Biochemist: The target is SecB, a preprotein translocase subunit from a Prolixibacteraceae bacterium, and the binder is a nanobody.

Target sequence: MEQVNINFQLKGIELLDINLNSPQIPLNPERIYNFNINIEQRISKEEKLVIVITSIDLVHEPDKQCHATIKTSCIFFVENILDFVSANSQQIDLPEHFIITLNSISLSTTRGIMFSQFKGTFMHHVLLPILDPSTLKLTKLDAE

Starting nanobody: EVQLVESGGGLVQAGGSLRLSCVASGITSGLYFMAWYRQPPGNERDWVATIVSNLTLYADSVKGRFTVSRDNAKNTLYLQMNSLEPEDTATYYCWDLYREIWGQGTLVTVSS

Predicted complex (target, then binder):
Amino acid sequence: MEQVNINFQLKGIELLDINLNSPQIPLNPERIYNFNINIEQRISKEEKLVIVITSIDLVHEPDKQCHATIKTSCIFFVENILDFVSANSQQIDLPEHFIITLNSISLSTTRGIMFSQFKGTFMHHVLLPILDPSTLKLTKLDAE
Amino acid sequence: EVQLVESGGGLVQAGGSLRLSCVASGITSGLYFMAWYRQPPGNERDWVATIVSNLTLYADSVKGRFTVSRDNAKNTLYLQMNSLEPEDTATYYCWDLYREIWGQGTLVTVSS
């Protein structure tokens, strides 16, 4: 069985939004955040683009309050994206392993952005953990 | 509520130029994922140009004649249209790919 190779490039990165809600009391150095992560995609057949948008809410475990939110995007050019158009629906149907790959790159990029943005703030020790790639397959795969 | 409003359309002779504007209201972040589409009379809406981050892309029919740009300080997307041909006659729409909203359109008529 032949595997279809997917030729893609990272073309852009954007910080779409960031909010920091500083508590009045210094944080416990053992910090404990729950990371609520949402990853979604926008696909454009005409431009051969997949835009992965990552939203993360950082909820401080002891006080249950959101201390930070961040939203980023990674813009991928997929040269052979049209190989994945369904014959019956005209929708793009990307392979699961490729979705996981794009989401993994996007999370790693977001980790770097968070590190840079949190430097010099009350969040300066917070780092997005490494996640199981199998959890990254949930996406929205519609073209408009 | 986010809204997109196009302007700058009108009647122009073949070979002429127009600059379209699309002003976004109700947004707090920049216009990072924007496109221009056009709908010729009696036809479906066709892709014209896209600007995503600093990447610009054009349909083959407008390459070299049209330039998309934006000014995030003014929340405005632009389409500079040069060397206009009668086949460019259409209602032009801006599209926000991220927010998935359309503008109301601006009519461009190119006379021979």

What is the site like?

Structural biologist: It is mostly strand, with hydrophobic residues such as L16, L49, I51 and I75 among the charged K11, E14 and R42, plus a helical stretch carrying E46 and E47. Numbering is sequential along each chain, with no antibody scheme. All structures and outcomes here are computed predictions, and none is a measurement.

Biochemist: The first step is Y to Q at position 32, in the nanobody's CDR1. What happens?

Structural biologist: The tyrosine rests against the target's E14 and L16. With glutamine, predicted binding is reduced, and no reliable pose emerges. Glutamine may offer too little surface to replace the ring.

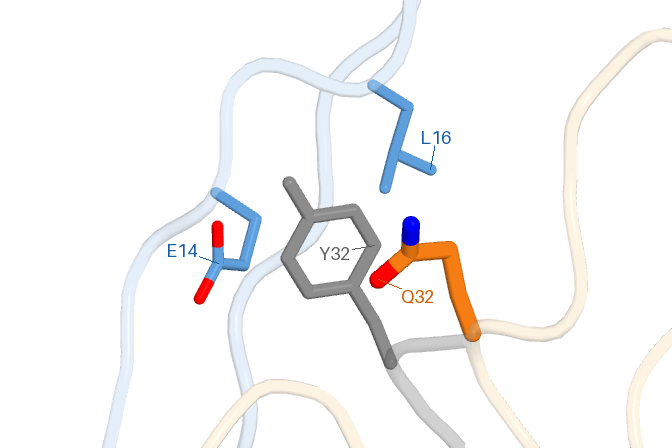
Y to Q at position 32 near E14 and L16, with the old side chain gray, the new one orange and target residues blue. In every panel, a dashed line is a polar contact in that particular model; the text goes by what most predictions agree on, which may be fewer bonds.

Biochemist: What about V to A at position 52, in CDR2?

Structural biologist: The valine packs against the target's L49 and I75. The variant scores above the starting design and becomes the baseline. Alanine only grazes those residues, so added contact cannot explain the gain; perhaps the loop settles more easily around a small side chain.

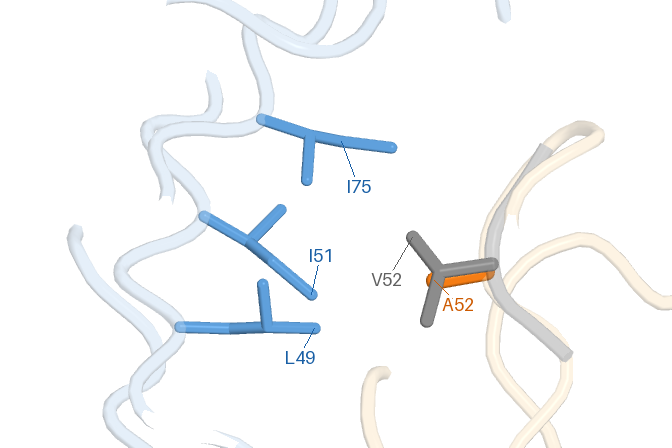
V to A at position 52, with the target's L49, I51 and I75.

Biochemist: And L to F at position 55, in the same loop?

Structural biologist: The leucine touches only the target's K11. Predicted binding is greatly improved, and this is the new baseline. Phenylalanine keeps K11 and reaches L49 and I75, probably covering a hydrophobic patch that leucine leaves open. Nearby contacts rearrange too, and the binder's N54 and L97 gain hydrogen bonds to the target's K11 and R42.

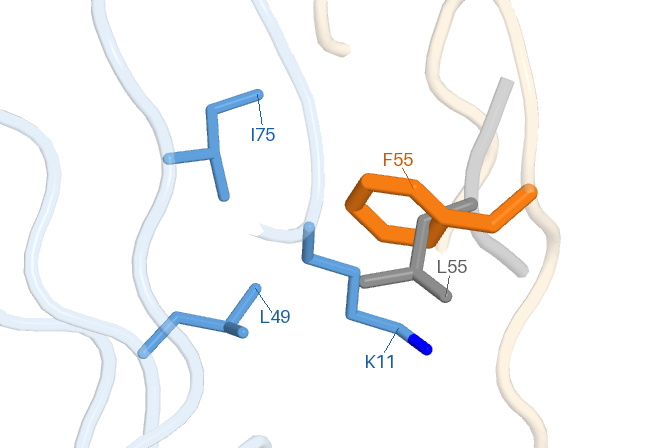
L to F at position 55, with the target's K11, L49 and I75.

Biochemist: Suppose we take F to Y at position 55.

Structural biologist: The phenylalanine spans the target's K11, L49 and I75. Adding a hydroxyl is predicted to be severely damaging, and the complex has no dependable pose. The polar tip may be too bulky, or too costly to bury against that patch.

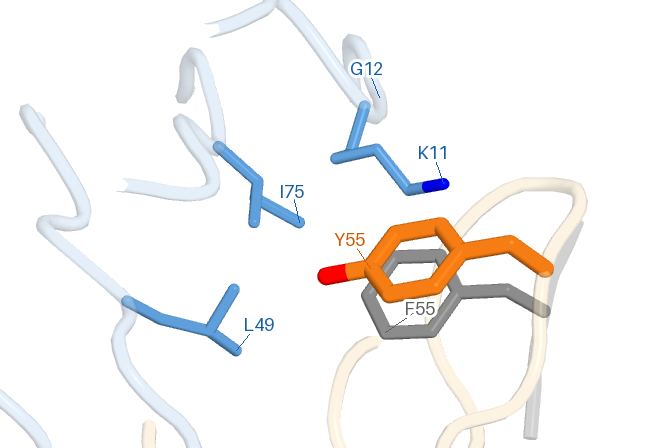
F to Y at position 55, with the target's K11, G12, L49 and I75.

Biochemist: How does F to M at position 55 compare?

Structural biologist: It replaces the same ring and its three partners, and scores far below the baseline. Methionine reaches the target's K11 and L49 but misses I75, and the new hydrogen bonds from the binder's N54 and L97 disappear. A flexible hydrophobic chain seems a poor substitute for a flat ring.

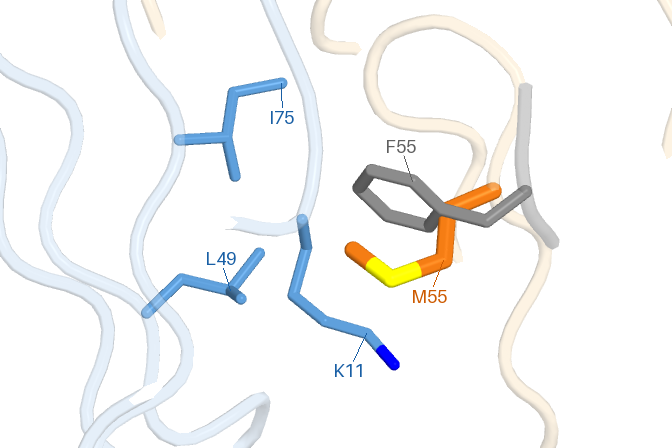
F to M at position 55, with the target's K11, L49 and I75.

Biochemist: The next step combines S to Y at position 29, F to G at position 55 and R to K at position 99.

Structural biologist: S29 in CDR1 brushes the target's L16, F55 covers its patch, and R99 in CDR3 has no lasting contact. The variant is predicted to bind much worse, with no trustworthy pose. Losing the ring is a plausible cause, but the three effects cannot be separated.

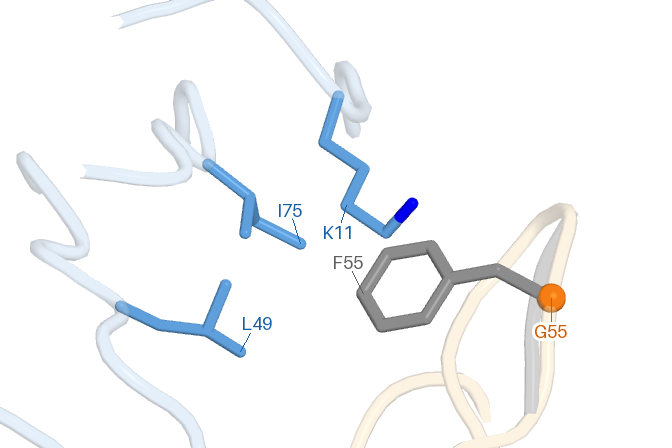
F to G at position 55, with the variant overlaid on the earlier design's pose beside the target's K11, L49 and I75.

Biochemist: What if we reverse an earlier substitution, with A to V at position 52?

Structural biologist: The alanine now just skims the target's I75. Restoring valine sharply reduces predicted binding and leaves the pose uncertain. Valine was accommodated alongside L55, touching L49 and I75, so it may now compete with F55 for that space.

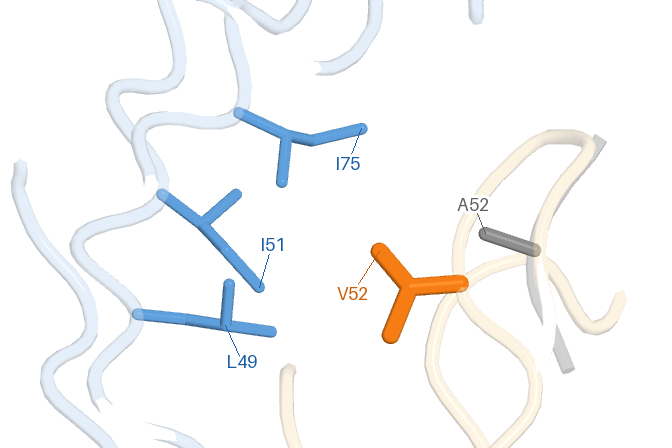
A to V at position 52, with the target's L49, I51 and I75.

Biochemist: In CDR3, what does Y to L at position 98 do?

Structural biologist: The tyrosine lies against the target's L16, I51, I53 and S73, and hydrogen-bonds to S73 and, through the backbone, to R42. Leucine is predicted to be very damaging. It retains L16, I53 and the R42 bond but loses I51 and S73, suggesting it is too short to fill this surface.

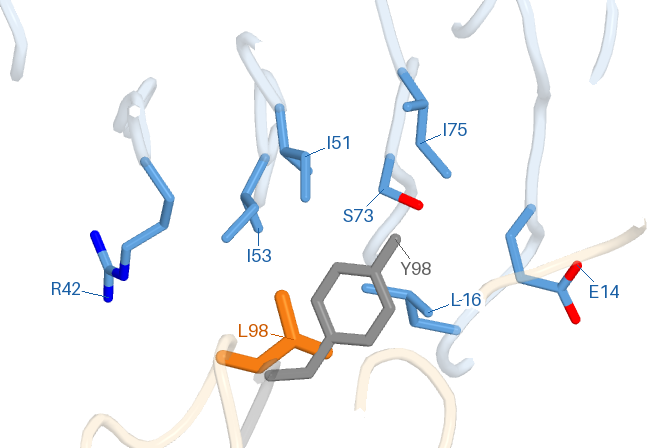
Y to L at position 98, with target residues including L16, I51, I53 and S73.

Biochemist: And Y to F at position 98?

Structural biologist: That removes only the hydroxyl, which bonds to the target's S73. The variant scores far below the baseline. The ring keeps all its packing partners, but the S73 bond is gone, and the binder's L57 leaves the target's E47. Both substitutions at this position lose the S73 bond, which suggests it matters.

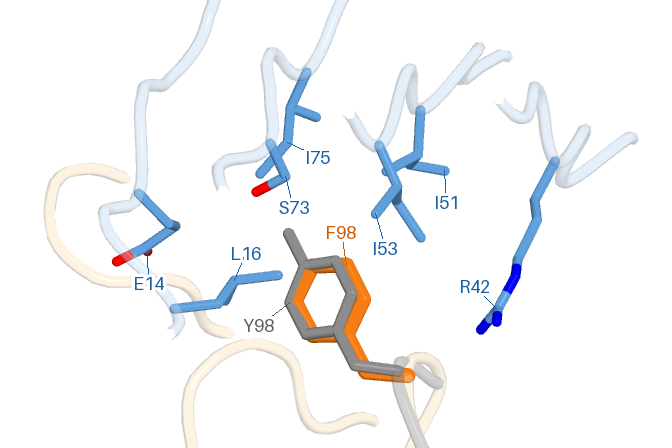
Y to F at position 98, with target residues including L16, I51, I53 and S73.

Biochemist: Back in CDR1, what about Y to R at position 32?

Structural biologist: The tyrosine still sits on the target's E14 and L16. Predicted binding is essentially unchanged, so the baseline keeps tyrosine. Arginine preserves both contacts and hydrogen-bonds to the backbone of L15 and L16, perhaps compensating for the missing ring.

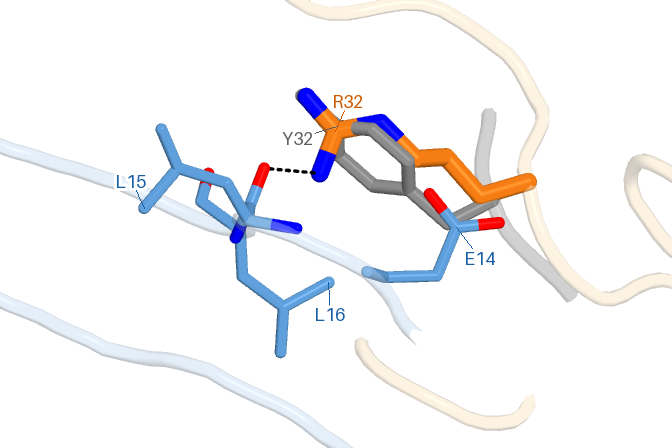
Y to R at position 32, with the target's E14, L15 and L16.

Biochemist: Now take S to N at position 29, Y to H at position 32 and S to A at position 53 together.

Structural biologist: S29 lightly touches the target's L16, Y32 meets E14 and L16, and S53 in CDR2 hydrogen-bonds to E14. The combination is predicted to be advantageous and becomes the baseline. N29 hydrogen-bonds to D17, and H32 keeps the packing while adding a bond to E14. A53 nestles against G12 and E14, with a backbone bond to E14. Better pairing along this strand may outweigh lost contacts from the binder's F33 and N54, but no single substitution can take the credit.

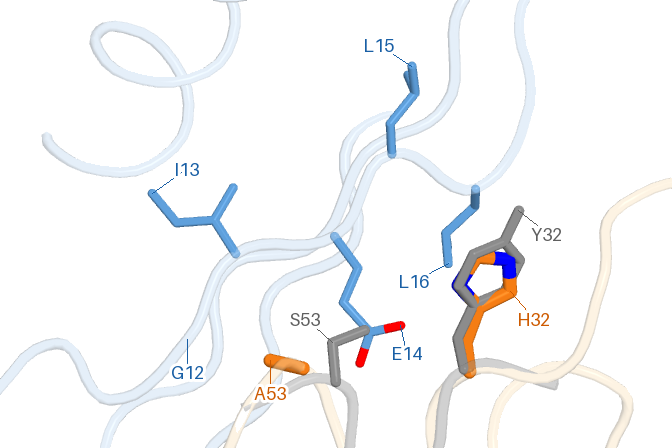
Y to H at position 32 and S to A at position 53, with the target's G12 through L16.

Biochemist: On that baseline, how does F to L at position 55 fare?

Structural biologist: The ring still contacts the target's K11, L49 and I75. With leucine, the design is predicted to bind far worse. Only K11 remains in reach, and the binder's H32 loses E14. This mirrors the earlier swap and again points to the value of covering the patch.

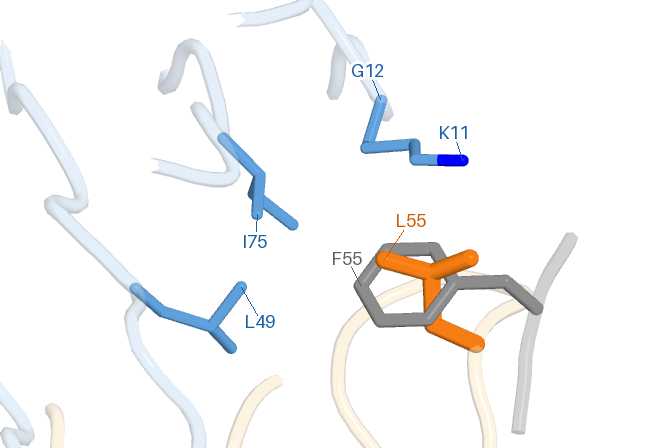
F to L at position 55, with the target's K11, G12, L49 and I75.

Biochemist: What comes of A to K at position 53?

Structural biologist: The alanine fits against the target's G12 and E14, with its backbone bond to E14. Predicted binding is heavily reduced. Lysine touches E14 but forms no salt bridge, and both the G12 contact and the backbone bond vanish. A long chain probably cannot sit so close to the strand.

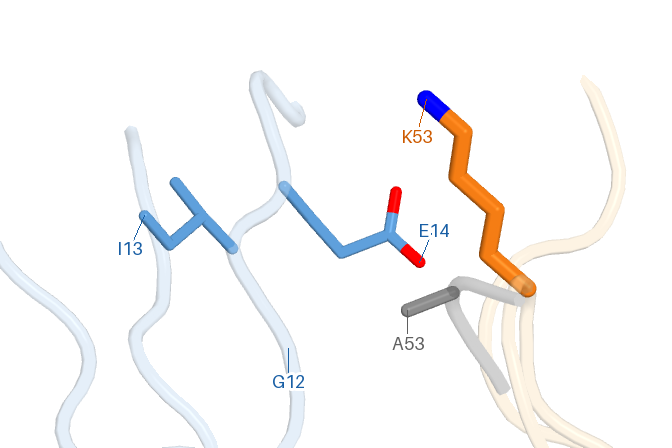
A to K at position 53, with the target's G12, I13 and E14.

Biochemist: Then there is T to R at position 50, in CDR2.

Structural biologist: The threonine touches and hydrogen-bonds to the target's E47. Arginine scores well below the baseline, by a large margin. It does form a salt bridge with E47, but the binder's H32 loses packing on E14, and A53 loses G12. Its bulk may shift the loops, costing more than the charge pair returns.

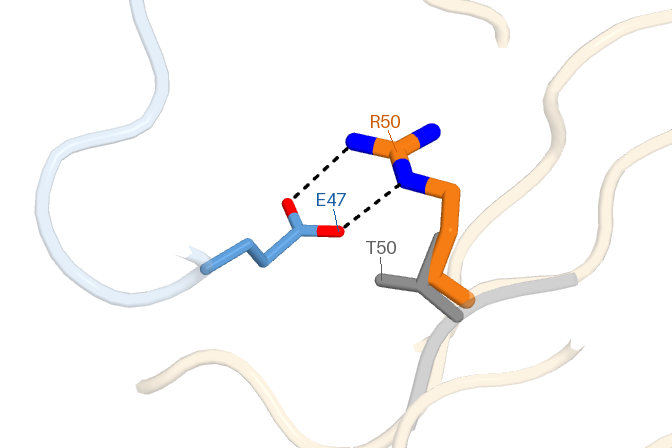
T to R at position 50, with the target's E47.

Biochemist: And A to T at position 53?

Structural biologist: The alanine, as before, meets the target's G12 and E14. Threonine is predicted to be tolerated, with no clear gain, so the baseline stands. It keeps the backbone bond to E14 and adds another hydrogen bond there, while the binder's N54 takes over the G12 contact. A compact side chain seems to suffice.

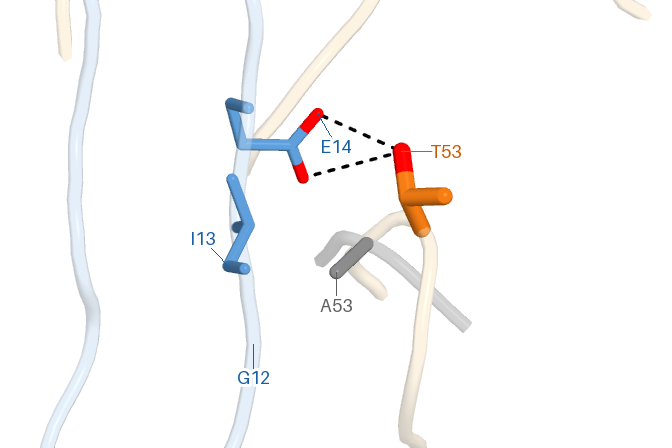
A to T at position 53, with the target's G12, I13 and E14.

Biochemist: Which design is best overall?

Structural biologist: It is the one carrying N29, H32, A52, A53 and F55. It has a confidently modelled interface and is predicted to bind far better than the start.

Its sequence is: EVQLVESGGGLVQAGGSLRLSCVASGITNGLHFMAWYRQPPGNERDWVATIAANFTLYADSVKGRFTVSRDNAKNTLYLQMNSLEPEDTATYYCWDLYREIWGQGTLVTVSS

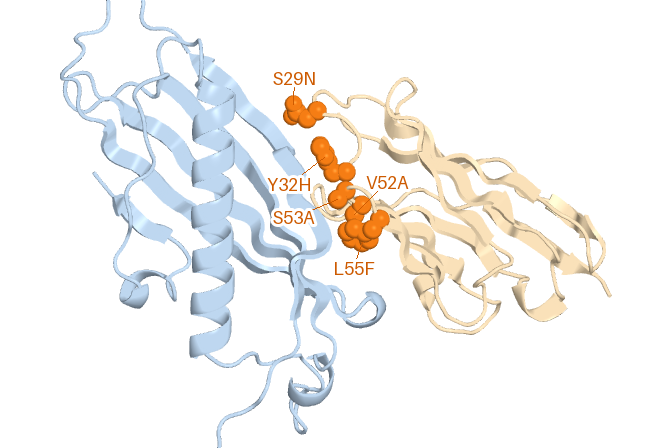
The whole final complex, with the target pale blue, the binder pale orange and side chains that differ from the start as orange spheres.

Biochemist: So what does this target want from a binder?

Structural biologist: The predictions favor two aromatic anchors: phenylalanine at 55 over the target's K11, L49 and I75, and tyrosine at 98 over L16, I51 and I53, bonding to S73. Near F55, they favor alanine at 52 and alanine or threonine at 53. Position 32 takes histidine, tyrosine or arginine against the target's E14 and L16, and N29 reaches D17, though its separate value is unknown.

Around these, the binder's W47 and T50 hold the target's E47, F33 covers L49 and I51, and L97 and E100 engage R42. Of those, only T50 is varied here.

The predictions argue against glutamine at 32, valine at 52 beside F55, and swapping either anchor, even for the ring that differs by one hydroxyl. They also disfavor long basic side chains at 50 and 53, despite the target's neighboring glutamates.